# Side-chain swaps in a nanobody against a carboxypeptidase regulatory-like domain

An arginine on a β-strand was the most distinctive residue of the site: in the starting nanobody's complex, acidic, polar and aromatic side chains all converged on it. It belonged to the target, a carboxypeptidase regulatory-like domain-containing protein from Natrialbaceae. Every structure and every verdict on binding here came from prediction, not measurement.

Target sequence: MRVVRSLTLEAATTEATVGDPVTVRVTDDFGRPIEGAVVTSESITAWTDERGRCQITFHTPGFRTLKAARSPGERVAYRSARATLRVVPEGRVPLARRIG

Starting nanobody: DVQLVESGGGLVQPGGSLRLSCAASGFTLSLSEMGWFRQAPGKEREFIGSIDLGQGITFYAVSEKGRFTISRDNSKNTLYLQMNSLRPEDTAVYYCAARSRWNTYGYTYWGQGTLVTVSS

Predicted starting complex, target first:
């Protein structure tokens, strides 16, 4: 028997900038950080660590859809989440400072 | 044992601003994170944002549109929620919540809630 938990997409910013990593966190409907969740946006894929966190870097501006999903465990299944994050262009930066 | 008490709720006009406070007392050194949730009648409880008390990183629900800002006053063990450009759909009971650094079950401490009504 499994209970269903809803996932929540959280970000350490309200607006992302192209080329700058964004810390994303996935939690359930009780605020628990969810390890091993997959966060996707178009061709970008990242998995959350033991604190429910991952890093996402966007390469084009616009409104980007994030999806979070997690494989079910023995006693729990997860309802996936979608959310839209605004990504703004950045100015020029030296190559040595680019993280992506 | 930790107690959380919200204050600052009330009636506000659309487009207005309001600042909610959450005073934490008791064994607050055990806390790792504090955050804000809200629940409108007939709806599921909704995460707004939180602050990691160790690293100071703030998280917001990705769906949040940047109208709300979380901050804290370390000297008073107080968490704030600054709400701007309020809309009728922001009407809800707003809850402060906290989680212990030693448990993995999410937010285990909750305040009583403070009602925010956005109406003409």
């Amino acid at each position: 028997m499994r209970v269903v938990r809803s996932l929540t997409l959280e970000a350490a910013t309200t607006e992302a900038t192209v080329g700058d990593p964004v810390t994303v966190r996935v939690t359930d409907d009780f605020g628990r950080p969810i390890e091993g969740a997959v966060v996707t946006s178009e061709s970008i894929t990242a998995w959350t660590d033991e604190r429910g966190r991952c890093q996402i870097t966007f390469h084009t501006p616009g409104f980007r859809t994030l999806k979070a999903a997690r494989s079910p465990g023995e006693r729990v299944a997860y309802r996936s989440a979608r959310a839209t994050l605004r990504v703004v262009p950045e100015g020029r930066v030296p190559l040595a400072r680019r993280i992506g | 044992d930790v107690q959380l008490v919200e204050s600052g709720g009330g009636l506000v006009q659309p487009g207005g601003s309001l600042r909610l406070s959450c005073a934490a007392s008791g064994f607050t050194l055990s806390l790792s994170e504090m955050g804000w949730f809200r629940q409108a009648p007939g709806k599921e409880r909704e995460f707004i944002g939180s602050i990691d008390l160790g690293q100071g990183i703030t998280f917001y629900a990705v769906s949040e549109k940047g109208r709300f800002t979380i901050s804290r006053d370390n000297s008073k063990n107080t968490l704030y929620l600054q709400m701007n450009s309020l809309r009728p759909e922001d009407t809800a009971v707003y809850y402060c919540a906290a989680r212990s650094r030693w448990n993995t079950y999410g937010y285990t401490y909750w305040g009583q809630g403070t009602l925010v009504t956005v109406s003409s």

Numbering is sequential along each chain and follows no antibody scheme. The arginine, target R25, formed a salt bridge with binder E33 in CDR1 and a hydrogen bond with binder S50 in CDR2, and lay against binder F59. Target R53 met binder D52 and Q55. In the nanobody's framework, F47 rested on target T8 and E10, while Y60 and V62 made backbone hydrogen bonds with target A11 and L9, respectively. In CDR3, the backbone of Y107 bonded to that of target F30. Each variant was compared with the incumbent, the best design up to that point.

## Variant 1: F59E and R99Q

Swapping F59E in CDR2 and R99Q in CDR3 made the nanobody far less likely to bind, by the model. F59 had lain across target E10, A11, A12, T23, R25 and R53, whereas R99 only grazed target G31 and P33. No reliable pose emerged. The lost ring was the likelier cause, although the pair could not establish that.

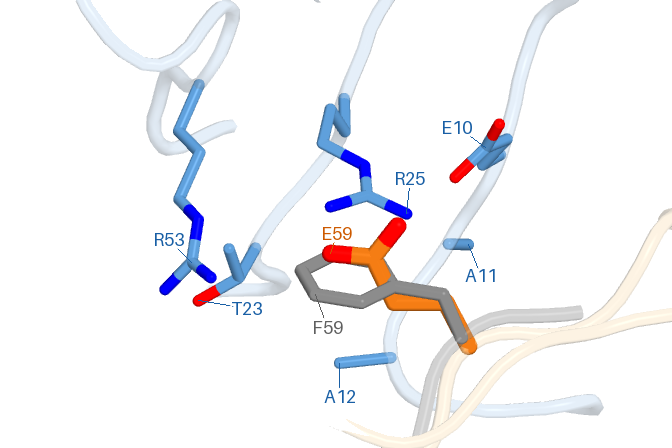
F59E laid onto the earlier pose, with the old side chain gray, the new one orange, and target E10, A11, A12, T23, R25 and R53 blue. Dashes in these pictures mark polar contacts in a single prediction; the text goes by what most predictions agree on, which may be fewer bonds.

## Variant 2: D52T

D52T, in CDR2, was predicted to impair binding severely. The aspartate had formed a salt bridge with target R53, and the variant could not be placed with confidence. Threonine is neutral and branched, so it probably could not replace a carboxylate facing arginine.

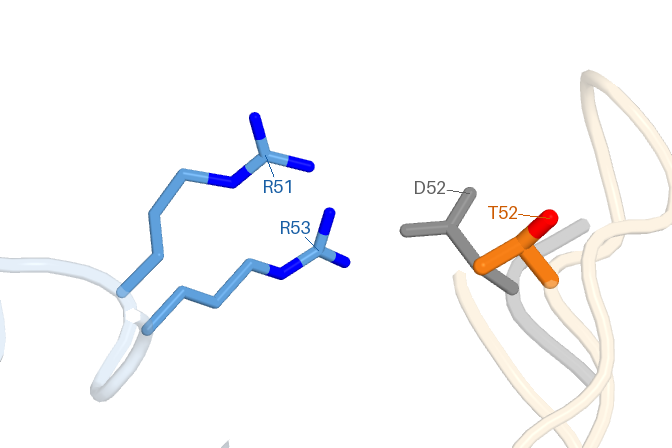
D52T laid onto the earlier pose, with target R51 and R53.

## Variant 3: F59E

F59E alone was strongly disfavored by the calculation. No dependable pose remained, so this swap sufficed without R99Q. Glutamate presumably could not reproduce the ring's broad packing on the target's alanines and arginines, and it would have brought a negative charge near target E10.

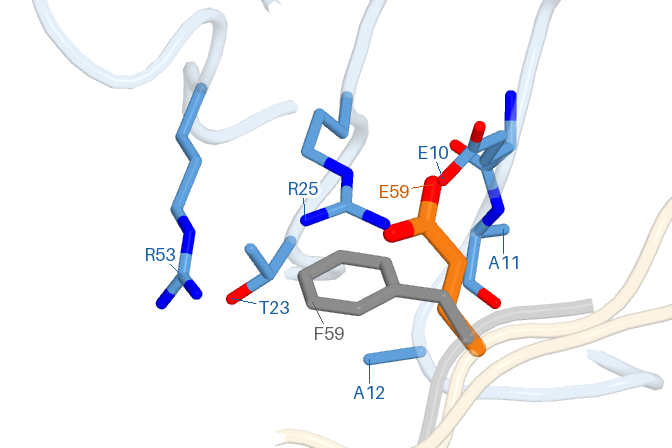
F59E laid onto the earlier pose, among target E10, A11, A12, T23, R25 and R53.

## Variant 4: S50K and T58Y

With the CDR2 swaps S50K and T58Y, predicted affinity was much lower. S50 had hydrogen-bonded to target R25, and T58 had brushed target A11 and A12. The new pose was uncertain. Lysine may have crowded and repelled R25, but its effect was not separated from the tyrosine's.

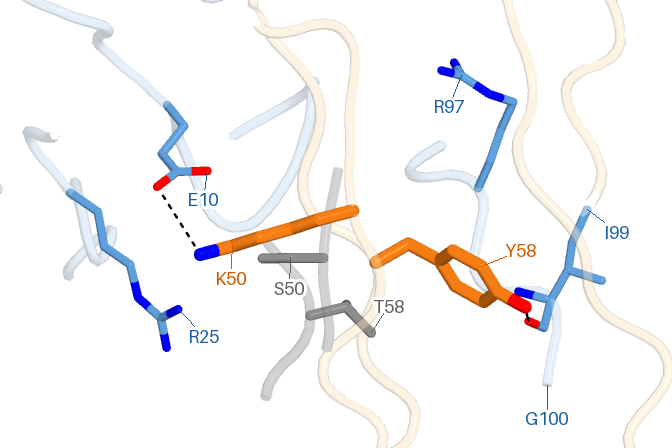
S50K and T58Y, with target E10, R25, R97, I99 and G100.

## Variant 5: Q55Y

Q55Y, in CDR2, was predicted to be harmless but no real help, so the starting design remained the incumbent. Glutamine had hydrogen-bonded to target R53, while tyrosine made no lasting contact. That neutral hydrogen bond apparently contributed little.

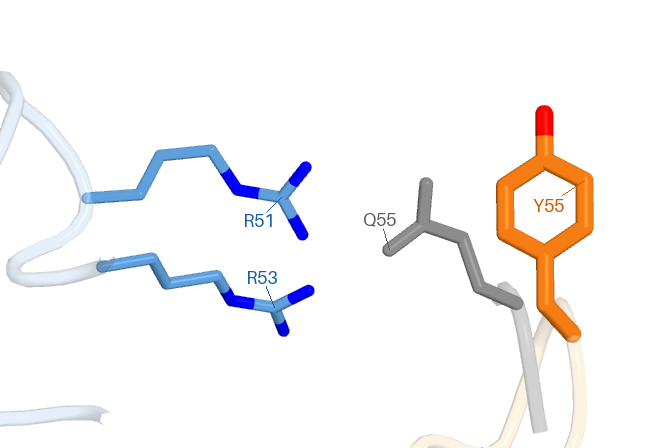
Q55Y, with target R51 and R53.

## Variant 6: F59T

The F59T swap lowered predicted affinity sharply. With the ring gone from the target surface around E10, T23 and R25, no trustworthy pose was found. Threonine is uncharged, which suggested that lost packing, common to this swap and F59E, was damaging in itself.

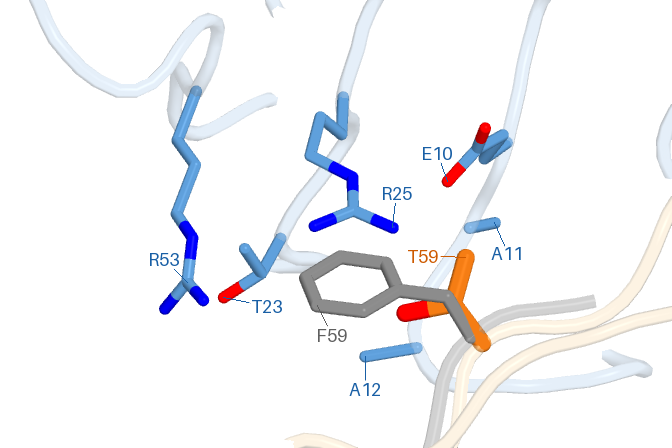
F59T laid onto the earlier pose, among target E10, A11, A12, T23, R25 and R53.

## Variant 7: Q55D and G106D

Q55D in CDR2 and G106D in CDR3 were together predicted to improve binding greatly, and the variant became the incumbent. Where Q55 had offered a hydrogen bond to target R53, D55 formed salt bridges with target R51 and R53. G106 had only skimmed target F30, G31 and R32, whereas D106 formed a salt bridge with R32. Binder Y105 also settled against target R32 and P33. Matching arginines with carboxylates plausibly explained the gain, though neither swap could be credited alone.

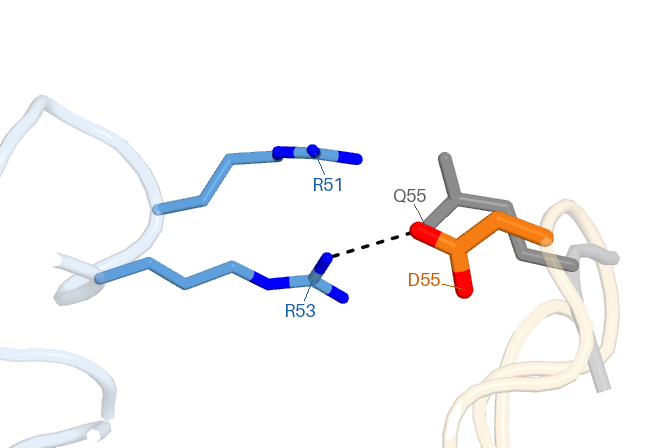
Q55D, with target R51 and R53.

## Variant 8: L29S

L29S, in CDR1, was favored by the calculation and carried forward. Neither leucine nor serine made steady contact with the target, but binder D52 gained a salt bridge with target R51. An indirect adjustment of the loops was possible; contacts at position 29 did not explain the result.

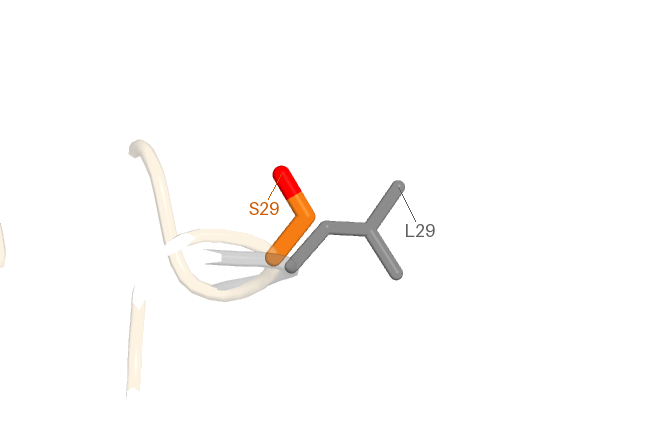
L29S, with no target residue close enough to draw.

## Variant 9: S50Y

By the model, S50Y left the nanobody much less likely to bind. Serine had hydrogen-bonded to target R25, and the tyrosine variant had no reliable pose. Tyrosine retains a hydroxyl but carries it at the end of a large ring, so the position probably lacked room for it.

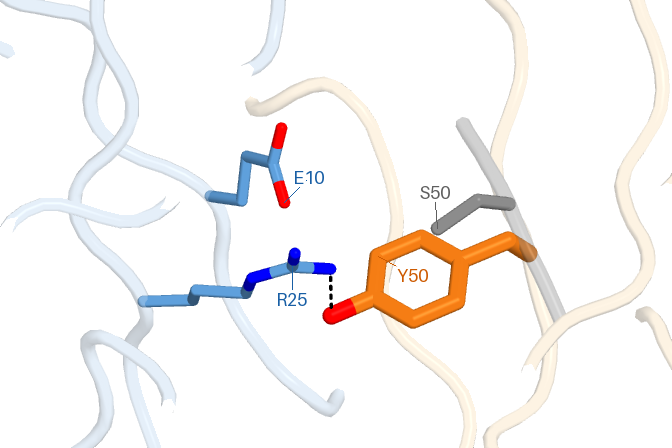
S50Y, with target E10 and R25.

## Variant 10: F59Y and D106G

Combining F59Y with the reversion D106G was predicted to be very harmful. The first added a hydroxyl to the ring lying against target R25 and R53, and the second removed the carboxylate paired with target R32. The complex could not be modelled confidently. Either swap might have been responsible, so tolerance of tyrosine at 59 stayed unresolved.

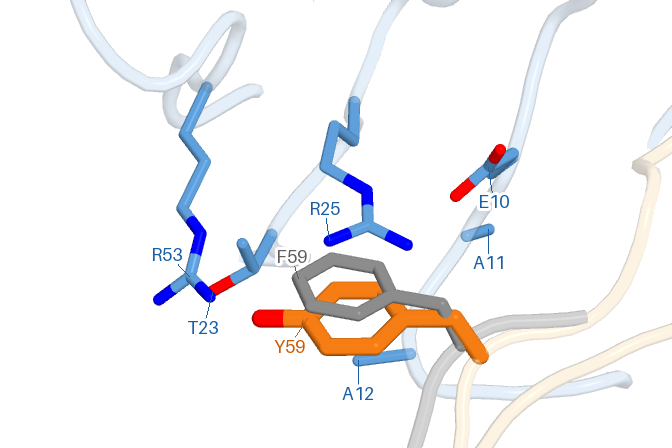
F59Y, among target E10, A11, A12, T23, R25 and R53.

## Variant 11: F59E

F59E, now made in the incumbent carrying S29, D55 and D106, again gave far lower predicted affinity. The phenylalanine had covered the same target patch as before, and no convincing pose survived its replacement. The added salt bridges evidently could not compensate.

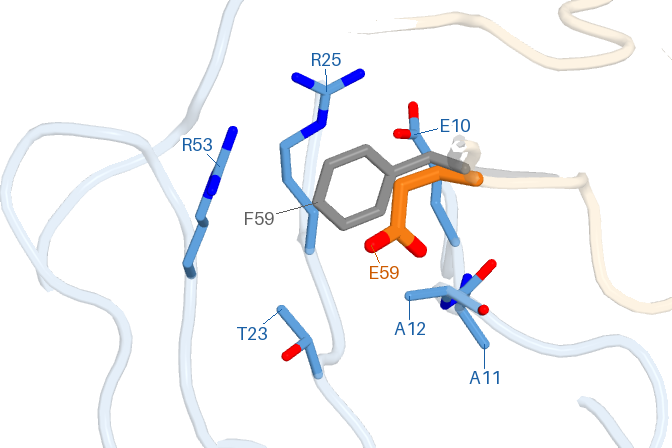
F59E laid onto the incumbent's pose, among target E10, A11, A12, T23, R25 and R53.

## Variant 12: T58S

The calculation disfavored T58S. Threonine and serine both touched target A11 and A12 only lightly, but neighboring binder Y60 lost its packing against target T14. The branched threonine may have helped hold this stretch of the nanobody in shape.

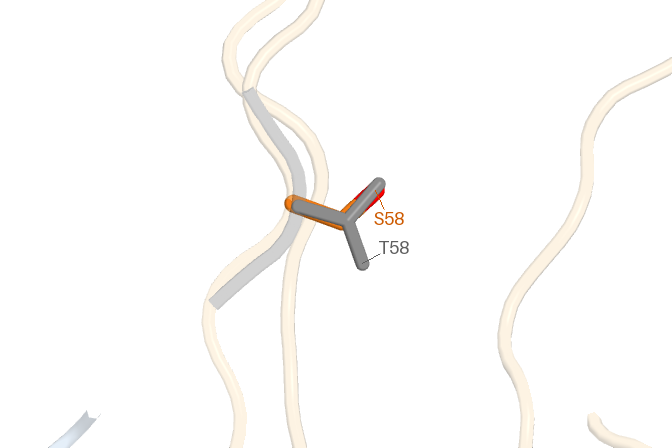
T58S, with no target residue close enough to draw.

## Variant 13: Y107W

Y107W, in CDR3, was predicted to impair binding. Either ring rested on target G31, but the salt bridge from binder D52 to target R51 disappeared, as did a hydrogen bond from binder Y105 to target R5. The larger indole may have shifted the fit without adding a useful contact.

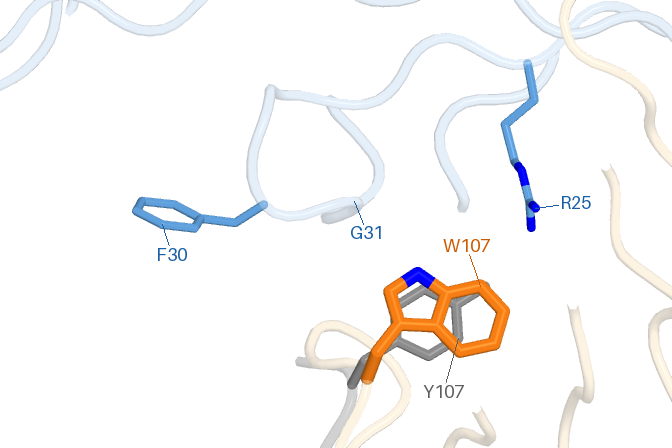
Y107W, with target R25, F30 and G31.

## Variant 14: D52K

The charge reversal D52K was heavily disfavored by the calculation. D52 had formed salt bridges with target R51 and R53, and the variant lacked a credible pose. Lysine would be expected to repel those arginines, although D52T suggested that losing the carboxylate was already enough.

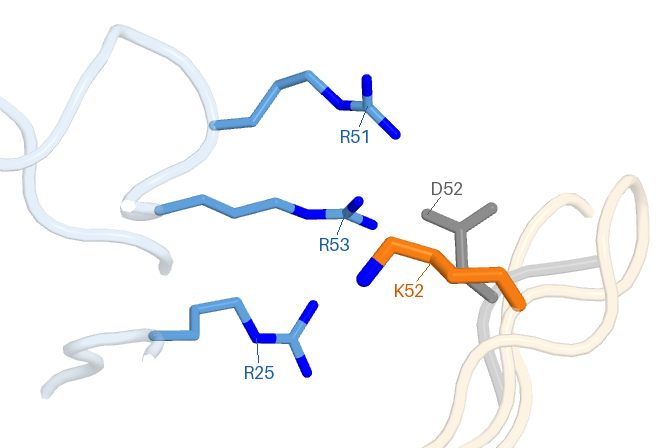
D52K laid onto the earlier pose, with target R25, R51 and R53.

## Variant 15: L53V and G56D

For L53V with G56D, both in CDR2, predicted affinity was far lower. Neither position steadily touched the target before or after, and only the hydrogen bond from binder Y105 to target R5 was lost. The contacts did not explain so large a drop. Either swap might have strained the loop carrying D52 and D55.

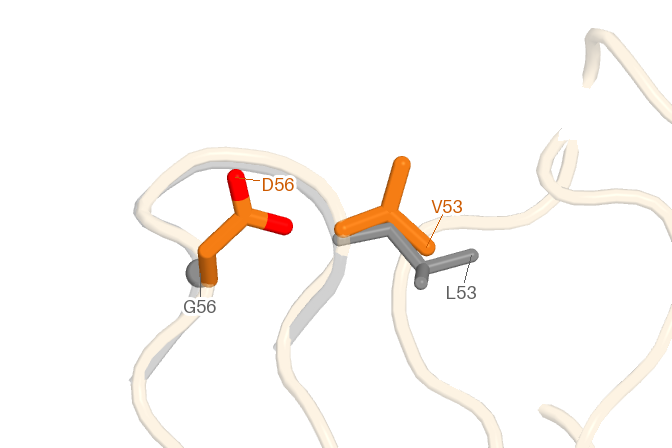
L53V and G56D, with no target residue close enough to draw.

## Variant 16: I57W

I57W, in CDR2, was predicted to be highly harmful. Isoleucine had made only glancing contact with target A12 and R53, and the tryptophan variant could not be positioned reliably. The bulky ring may have intruded where binder F59 met those same residues.

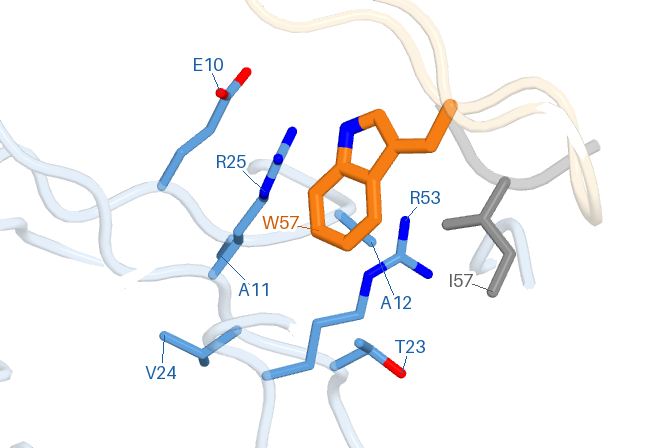
I57W, with target E10, A11, A12, T23, V24, R25 and R53.

## Variant 17: R99K

With R99K in CDR3, the nanobody was more likely to bind, by the model, and the swap joined the incumbent. R99 had hydrogen-bonded to the backbone of target G31, but its positive charge lay close to target R25. Lysine kept the hydrogen bond without that close approach, which probably eased repulsion even though it is also positive.

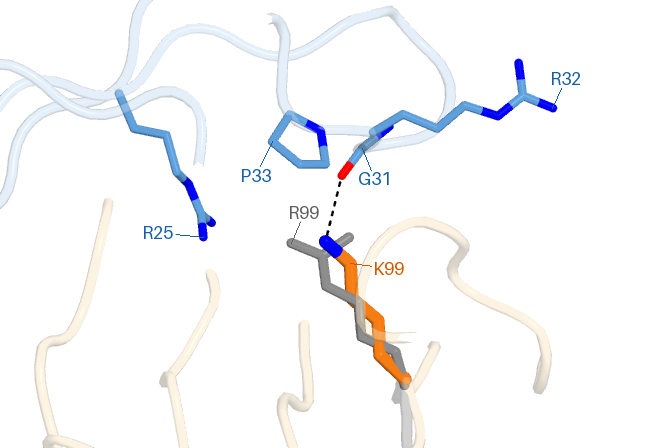
R99K, with target R25, G31, R32 and P33.

## Variant 18: S50R and D106Q

S50R and D106Q together were predicted to impair binding drastically. They replaced the serine bonded to target R25 and the aspartate paired with target R32, leaving no dependable pose. Crowding at 50 would fit the other large side chains tried there, but repulsion from R25 or the lost charge at 106 could also have contributed.

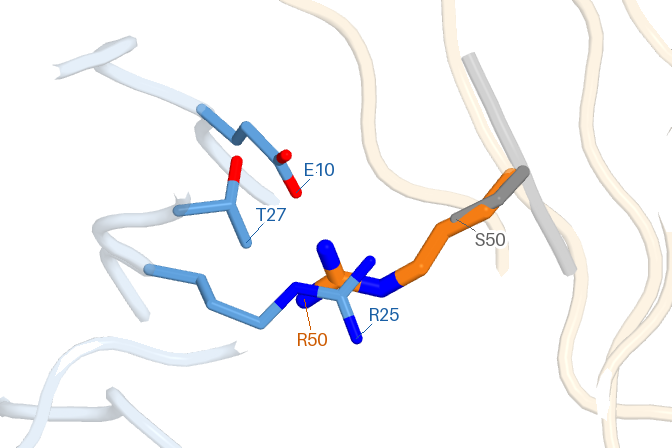
S50R laid onto the earlier pose, with target E10, R25 and T27.

## The design with L29S, Q55D, R99K and G106D

Variant 17 was the best overall. It carried L29S, Q55D, R99K and G106D, its interface was modelled with confidence, and its predicted affinity was far higher than that of the starting nanobody.

Final sequence: DVQLVESGGGLVQPGGSLRLSCAASGFTSSLSEMGWFRQAPGKEREFIGSIDLGDGITFYAVSEKGRFTISRDNSKNTLYLQMNSLRPEDTAVYYCAAKSRWNTYDYTYWGQGTLVTVSS

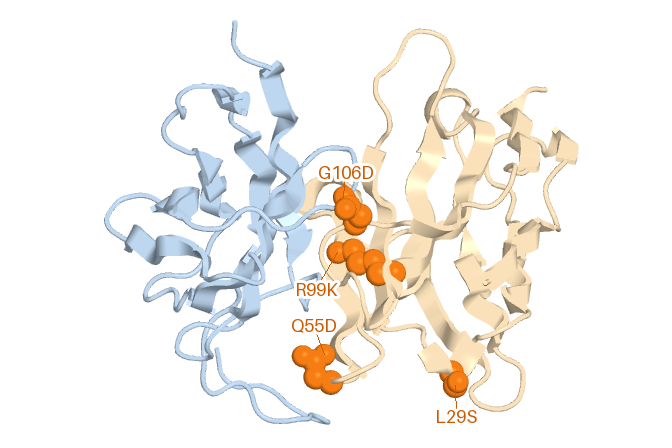
The whole final complex, with the target pale blue, the binder pale orange, and side chains that differ from the start as orange spheres.

## What this target wants from a binder

The predictions favored an aromatic anchor accompanied by well-placed acids. Binder F59 covered the patch from target E10 to A12 along with T23, R25 and R53. Binder D52 and D55 faced target R51 and R53, and D106 faced target R32, although D55 and D106 were introduced only as a pair. Near target R25, the calculation preferred a small serine at binder position 50 and lysine over arginine at 99. It also preferred threonine to serine at 58, tyrosine to tryptophan at 107, and serine to leucine at 29.

Other modelled contacts were never tested by swaps: binder E33 with target R25, binder Y105 against target R32 and P33, and the framework residues F47, Y60 and V62 along the target strand from T8 to A11.

The predictions argued against removing the ring at 59 or the acid at 52, and against bulk at 50 or 57. Extra negative charge was no guarantee, since L53V with G56D was strongly disfavored. The favored acids were those that reached a target arginine.